# Side-chain swaps in a minibinder for D,D-heptose 1,7-bisphosphate phosphatase

The target, a bacterial D,D-heptose 1,7-bisphosphate phosphatase: MEKNNCIMTKKYIFLDRDGVIFKYRQNRYVNCVDDIEYIDGSLLALKKLHSAGVSVIVISNQAGVGKGLMMTEALSKITERMLDDAAKAGGEILDVFYCTHNVDENCDCRKPRPGLIFSAAKKYGFDPSKTYLIGDNISDIEAGRNGGCKTILVKTGNAALKPSDEWTAKPDFIEPDLLSAVKRVLNEDFGLI

The starting 63-residue minibinder: MTEEQRRRLLALAAELQRRGFAVIHRFRRGKAGQLEIDIELRPKGTEEEYREAKREKEEVLRR

Predicted complex (target, then binder):
């Protein structure tokens, strides 16, 4: 008995947090729950992914912890609020992976290194080449390439503040925001597969 | 995971990072809606140091 329709391959997608879900804060961190602001359409994007059966994994550099600028308890409270807000909007974030290291700590997980991607793919047993990483920073694009993902750059954060000829990596796609990126993904890959 | 286990695990993660270990912090909702956290130790330092750090984590979770 084949259950292909009932056993559609589980689908995952990687999202950055700041500049993708949360509004980008130039030269500042999200240090507490009160700092959280969502980009218009981001919570709806999470709802669309959830309704389509696509599991969201957030991967994010949070160097403020390694720099001593933010306590891990504060990061925990910010994350809990994000998970709650996604659920209230009818979406879901399956899991959140953070690298908390400063650049000089020489870890394998800080983007553009792909350690967060590999850790998540190992935990959930999927092939990163079968999904996307959506990010706002060229380091996200590089991490996605290093991890084997397709890449989408959104114009709601860091890279949009620079001329595109200064970008050190070329995304596979560029979209205005997370909602637009999600519509592309669902129409082209998950809706047609 | 209890609130006390979460607090102790986060404290251990901060201490391990100060001692030079590389850690990934993970957050998700459990089946009952509670916040669940974990830390993933990345290989760094000597094998003995890495194994000891893993034992420290396991000890926190045993309670």
């Amino acid at each position: 008995m084949e259950k292909n329709n009932c056993i559609m391959t589980k689908k995952y997608i990687f999202l950055d947090r700041d500049g993708v879900i949360f509004k980008y804060r130039q030269n500042r961190y999200v240090n507490c729950v009160d700092d959280i602001e969502y980009i218009d359409g981001s919570l709806l994007a999470l709802k669309k992914l959830h309704s389509a059966g696509v599991s969201v994994i957030v991967i994010s550099n949070q160097a403020g912890v390694g720099k001593g600028l933010m306590m891990t308890e504060a990061l925990s409270k910010i994350t809990e609020r994000m998970l709650d807000d996604a659920a209230k909007a009818g979406g879901e974030i399956l899991d959140v992976f953070y690298c908390t290291h400063n650049v000089d700590e020489n870890c394998d997980c800080r983007k553009p290194r792909p350690g967060l991607i590999f850790s998540a793919a190992k935990k959930y047993g999927f092939d990163p080449s079968k999904t996307y990483l959506i990010g706002d920073n060229i380091s996200d694009i590089e991490a996605g390439r290093n991890g084997g993902c397709k890449t989408i750059l959104v114009k709601t954060g860091n890279a949009a503040l620079k001329p595109s000829d200064e970008w050190t990596a070329k995304p596979d796609f560029i979209e205005p925001d997370l909602l637009s990126a999600v519509k592309r993904v669902l129409n082209e890959d998950f809706g047609l597969i | 995971m209890t609130e006390e286990q979460r607090r102790r695990l986060l404290a251990l993660a901060a201490e391990l990072q100060r001692r030079g270990f590389a850690v990934i912090h993970r957050f998700r909702r459990g089946k009952a809606g509670q916040l669940e956290i974990d830390i993933e130790l990345r290989p760094k330092g000597t094998e003995e140091e890495y194994r000891e750090a893993k034992r420290e984590k396991e000890e926190v979770l045993r309670r």

The site centres on the target strand from Asp95 to Tyr98, which pairs with the binder's first strand through backbone hydrogen bonds. Flanking it are a helix carrying Thr72, Ser76, Thr79 and Glu80, and another carrying Leu116, Ser119 and Lys123. Beyond the strand lies a loop from Thr100 to Cys109. Every target residue discussed is numbered above 63, so lower numbers belong to the binder.

The structures, and whether each swap strengthens, weakens or maintains binding, are computed rather than measured. Each variant is made from the best design so far and compared with it.

## 1. R26A and R28Y

With R26A and R28Y in the binder's first strand, computed binding goes down sharply. Arg26 had rested against target Phe97 and hydrogen-bonded to Ser119, while Arg28 lay against Asp95. Removing positive charges near target Lys123 might seem helpful, but the lost contacts may matter more. The variant cannot be placed reliably on the target, so its contacts are unknown.

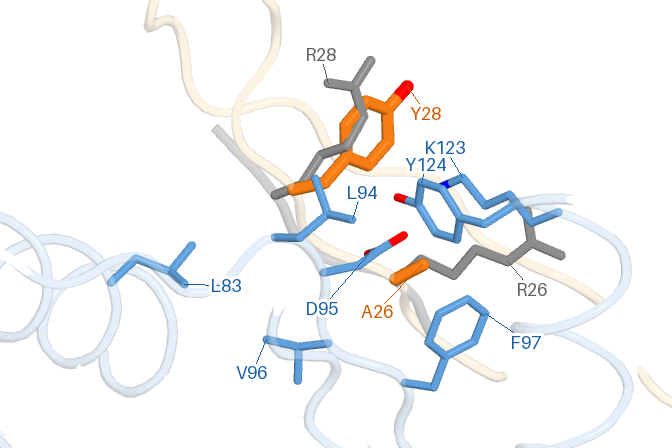
R26A and R28Y near target Asp95, Phe97 and Lys123, with old side chains gray, new ones orange and target residues blue. Dashes in these pictures mark polar contacts in a single prediction; the discussion ignores those that don't recur across predictions.

## 2. A22Q and H25I

A22Q in a binder loop and H25I in the first strand send computed binding up. Ala22 touched only target His101, whereas the longer Gln22 also reaches Cys107 and hydrogen-bonds to the backbone of Asn106 and Asp108. Ile25 gives up histidine's packing against Thr72 and Tyr98 but keeps the strand pairing, and binder Leu10 now meets Thr72. Either swap could be responsible, and both carry forward.

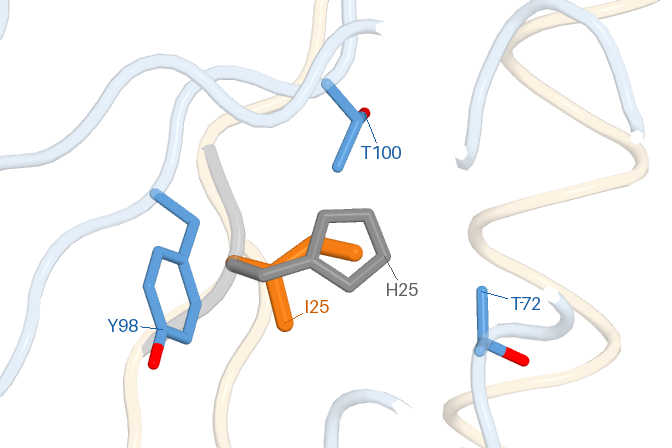
H25I beside target Thr72, Tyr98 and Thr100.

## 3. F27Y and R29V

Two first-strand swaps, F27Y and R29V, bring computed binding down. Tyr27 keeps phenylalanine's contacts with target Ser76, Thr79 and Tyr98 and adds a hydrogen bond to Ser76. Val29 touches Leu83 but cannot replace arginine's salt bridges to Glu80 and Asp84. Losing those charge pairs is a plausible cause, though the tyrosine may contribute.

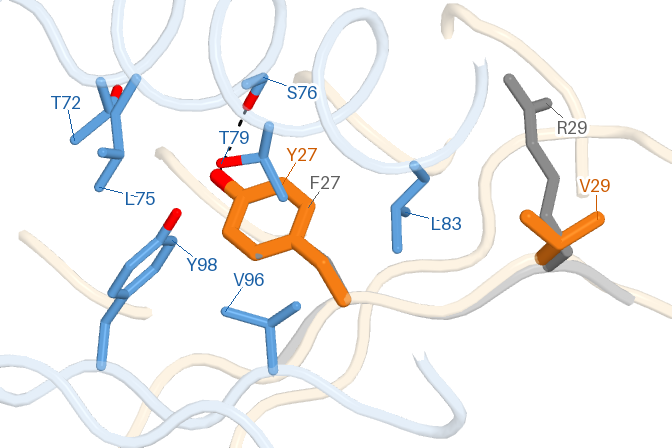
F27Y and R29V with target Ser76, Thr79, Leu83 and Tyr98.

## 4. F21L and I39L

After F21L in a loop and I39L in the second strand, computed binding goes up. Phe21 only grazed target His101, and neither new leucine makes a lasting target contact. Elsewhere, binder Leu10 gains a backbone hydrogen bond to Thr72 and packing against Glu73 and Ser76, while Gln22 loses its bond to Asp108. The effect looks indirect, perhaps a resettling of the binder's first helix. Both swaps are kept.

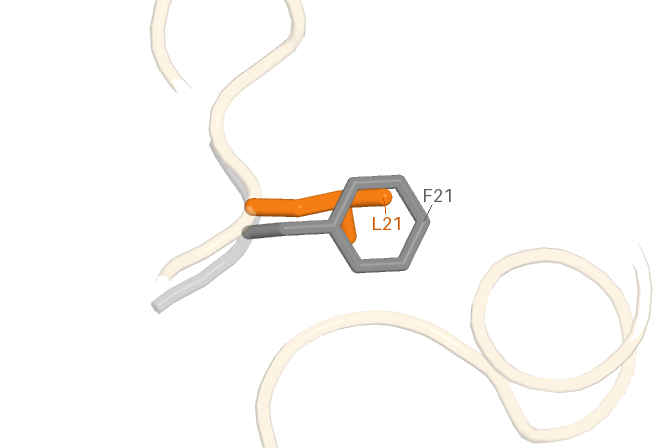
F21L, with no target residue near enough to be drawn.

## 5. F27Y and R28N

Pairing F27Y with neighbouring R28N takes computed binding down. Tyr27 makes the same contacts as phenylalanine, and Asn28 still lies against target Asp95, without arginine's charge near Lys123. These local contacts do not explain the drop. Binder Leu10, however, loses its recent gains at Thr72, Glu73 and Ser76, suggesting a poorer fit between the helices.

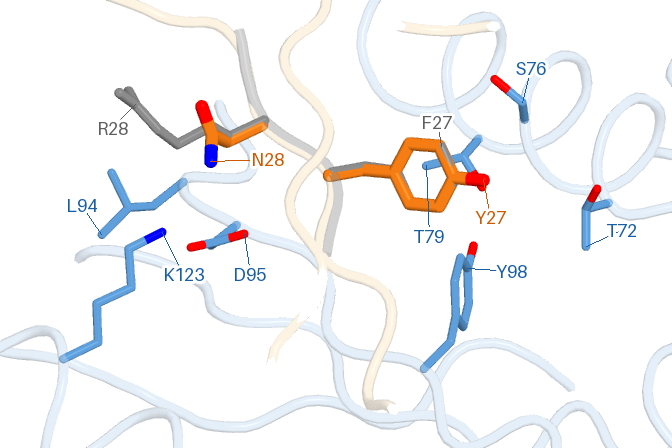
F27Y and R28N among target Ser76, Asp95, Tyr98 and Lys123.

## 6. I24L and F27R

With I24L and F27R in the first strand, computed binding goes down steeply. Ile24 had nestled against target Phe97, Cys109 and Leu116, and Phe27 against Ser76, Thr79 and Tyr98. No dependable model of the new complex emerges. Putting a charge where an aromatic ring fitted is probably costly, although leucine's different branching could also hurt.

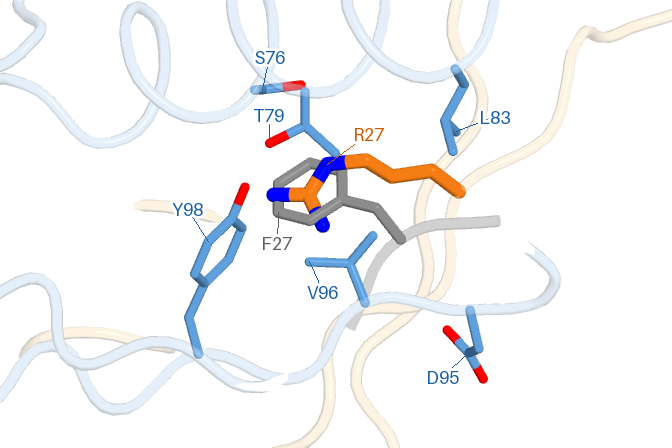
F27R near target Ser76, Thr79, Val96 and Tyr98.

## 7. F27Y and I37K

Combining F27Y with I37K in the second strand drives computed binding far down. Tyr27 keeps the ring's contacts and hydrogen-bonds to target Ser76, while Lys37, like isoleucine, only brushes that serine. Binder Leu35 gains contact with Ser76, but Leu10 loses both that contact and its bond to Thr72, and Gln22 loses a bond to the Glu105 backbone. Lysine may disturb the binder's own hydrophobic packing, though its effect cannot be separated from tyrosine's.

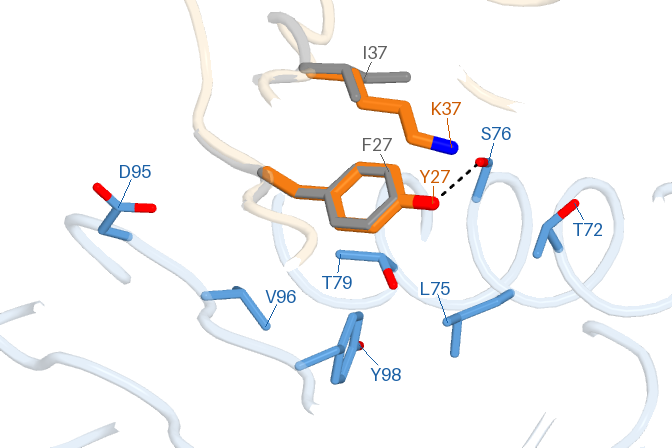
F27Y and I37K with target Thr72, Ser76, Thr79 and Tyr98.

## 8. R28H and K44N

R28H in the first strand and K44N in a loop leave computed binding about the same. His28 still leans on target Asp95 and removes the like-charge pairing with Lys123, while Asn44 drops lysine's hydrogen bond to the Glu105 backbone. The effects may be small, or they may cancel. Neither swap is kept.

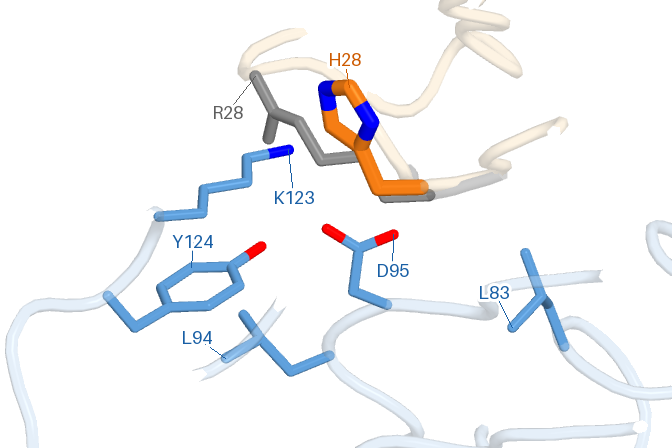
R28H near target Leu94, Asp95 and Lys123.

## 9. Q22A and I25H

Q22A and I25H restore two starting residues, and computed binding goes down a long way. Ala22 touches target His101 but loses Cys107 and the Glu105 backbone, and binder Gln17 also loses a hydrogen bond to Glu105. His25 actually adds contacts, packing against Thr72 and Tyr98 and hydrogen-bonding to Thr100. The hold on the target loop may outweigh these, or partly burying a polar histidine may carry its own cost.

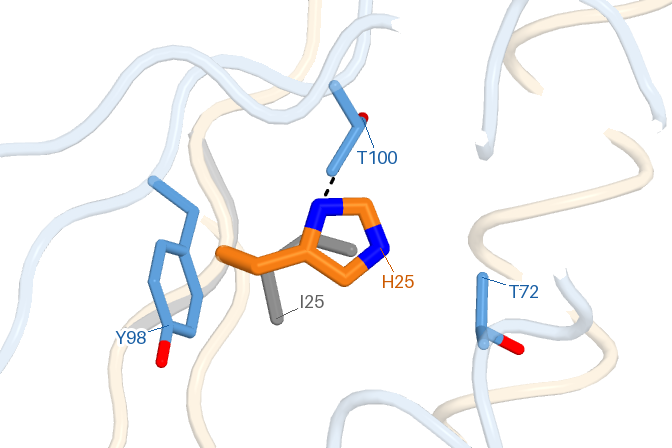
I25H beside target Thr72, Tyr98 and Thr100.

## 10. R26T and L35D

With R26T in the first strand and L35D in the second, computed binding goes down. Thr26 retains target Phe97 but no longer reaches Lys123. Asp35 puts a negative charge beside Glu80, where leucine offered neutral packing, so repulsion is a likely contributor. Binder Arg29 also loses its Glu80 salt bridge and Ile25 its Thr100 contact. New hydrogen bonds from Arg6 to Ser76 and Arg42 to Ser119 apparently do not compensate.

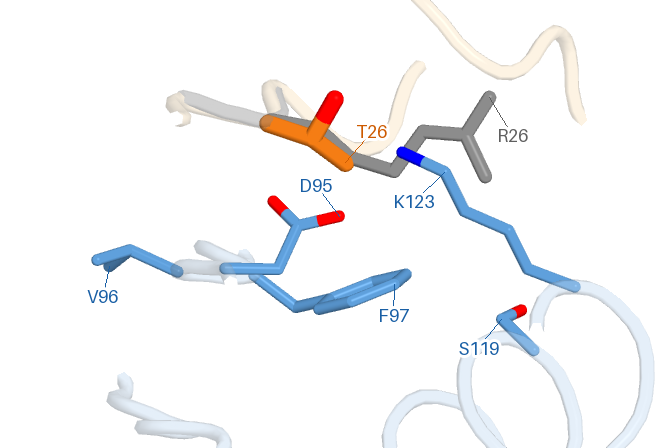
R26T with target Phe97, Ser119 and Lys123.

## 11. R26K and L35I

R26K and L35I, at the same positions, hold computed binding roughly level. Lys26 keeps target Phe97 and leaves Lys123. Ile35 spreads its contact from Glu80 to Thr79 and Leu83, while binder Arg29 trades its Glu80 salt bridge for packing against Leu83 and Ala87. That bridge therefore seems replaceable when nonpolar contacts grow nearby. The best design so far stays as it is.

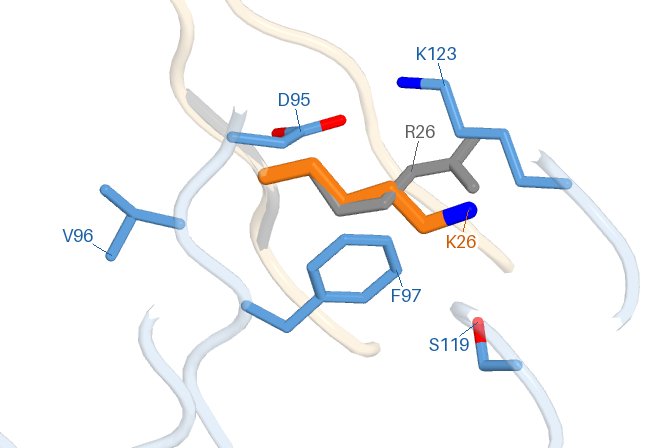
R26K with target Phe97, Ser119 and Lys123.

## 12. V23A and L41I

With V23A in the first strand and L41I in the second, computed binding goes up. Ala23 makes the same backbone hydrogen bond to target His101 as valine, and position 41 has no persistent target contact before or after. The contacts do not explain the gain, which might come from packing within the binder. Both swaps carry forward.

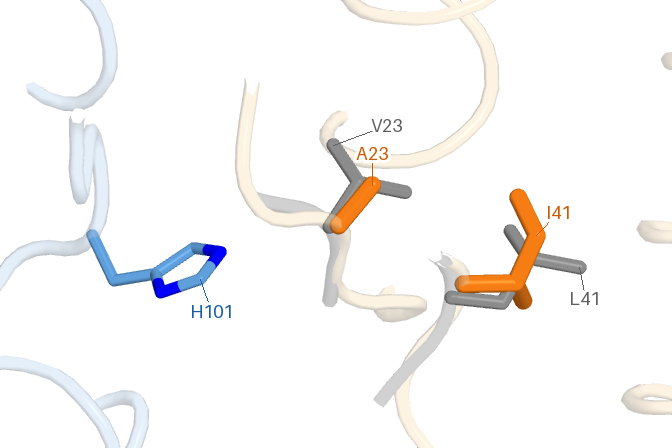
V23A and L41I with target His101.

## 13. A14E and A23F

A14E in the first helix and A23F in the first strand leave computed binding essentially unchanged. Where Ala14 hardly reached target Thr72, Glu14 hydrogen-bonds to its backbone and side chain and also touches Met71. Phe23 keeps the backbone bond to His101, its ring adding no target contact. Binder Gln17 and Arg29 gain some packing too, but with no net benefit, neither swap is kept.

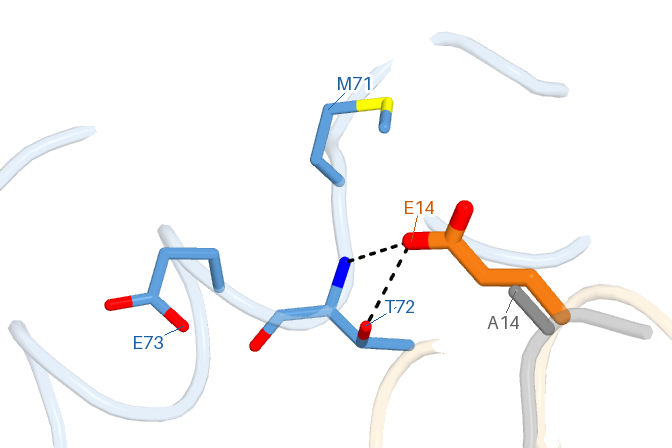
A14E beside target Met71, Thr72 and Glu73.

## 14. A14E and Q34E

When A14E comes with Q34E in the second strand, computed binding again stays about level. Glu14 repeats its hydrogen bonds to target Thr72, position 34 remains out of steady contact, and binder Gln17 loses its packing against Thr100. The new bonds may only repay the cost of taking glutamate out of water. These swaps are also left behind.

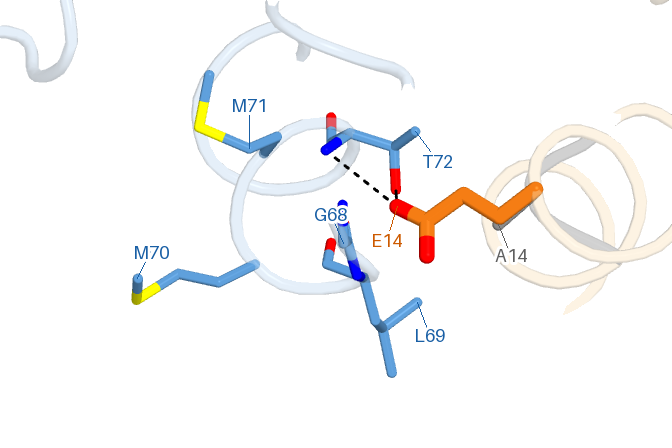
A14E near target Gly68, Met71 and Thr72.

## 15. Q22A and I25V

Q22A and I25V shorten two binder side chains, and computed binding goes down. Val25 preserves isoleucine's contacts with target Tyr98 and Thr100, whereas Ala22 loses Cys107 and Glu105 and scarcely meets His101. Neighbouring Ala23 loses its backbone bond to His101, although Ala14 gains contact with Gly68 and Lys44 a salt bridge to Glu105. Together with variant 9, this suggests that Gln22 matters, though it is never swapped alone.

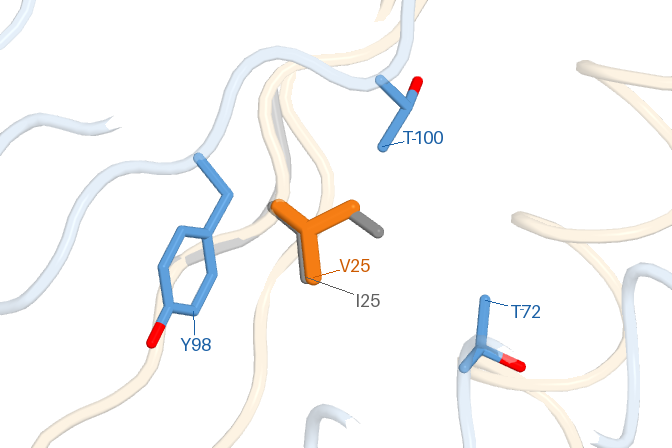
I25V beside target Thr72, Tyr98 and Thr100.

## The resulting design and what the target wants

The best design overall is variant 12, carrying F21L, A22Q, V23A, H25I, I39L and L41I. Its computed binding is far above that of the start, and its interface is predicted with confidence.

Its sequence: MTEEQRRRLLALAAELQRRGLQAIIRFRRGKAGQLEIDLEIRPKGTEEEYREAKREKEEVLRR

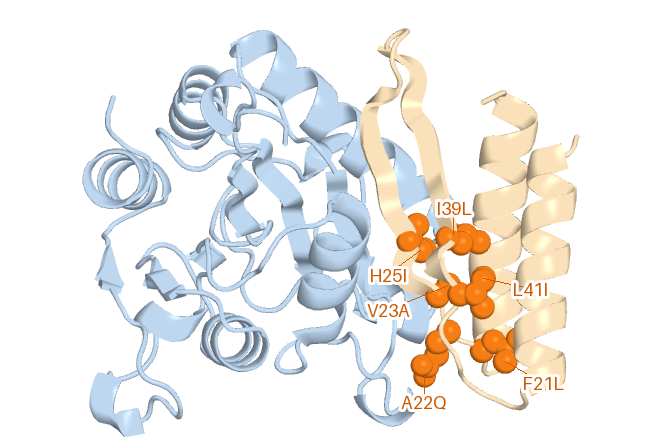
The final complex, with the target pale blue, the binder pale orange and side chains that differ from the start as orange spheres.

The predictions favor a binder strand whose backbone, at positions 23, 25 and 27, hydrogen-bonds to target His101, Tyr98 and Val96. Nonpolar side chains support that pairing: Ile24 against Phe97, Cys109 and Leu116, Ile25 against Thr100, and Phe27 against Ser76, Thr79 and Tyr98. The target loop appears to suit long polar groups, with binder Gln17 and Gln22 offering hydrogen bonds and Arg42 pairing with Asp108.

Along the target's Thr72 helix, the models favor nonpolar packing from binder Leu10, leucine or isoleucine at 35, and Arg29 facing Glu80 and Asp84. Position 26 accommodates arginine or lysine over Phe97. Behind the interface, Leu21 with Leu39, and Ala23 with Ile41, improve computed binding without adding target contacts of their own.

The predictions disfavor variants with tyrosine or arginine at 27, alanine at 22, short side chains at 26 or 29, aspartate at 35, or lysine at 37. Because every swap comes paired with another, these preferences for single positions remain inferences.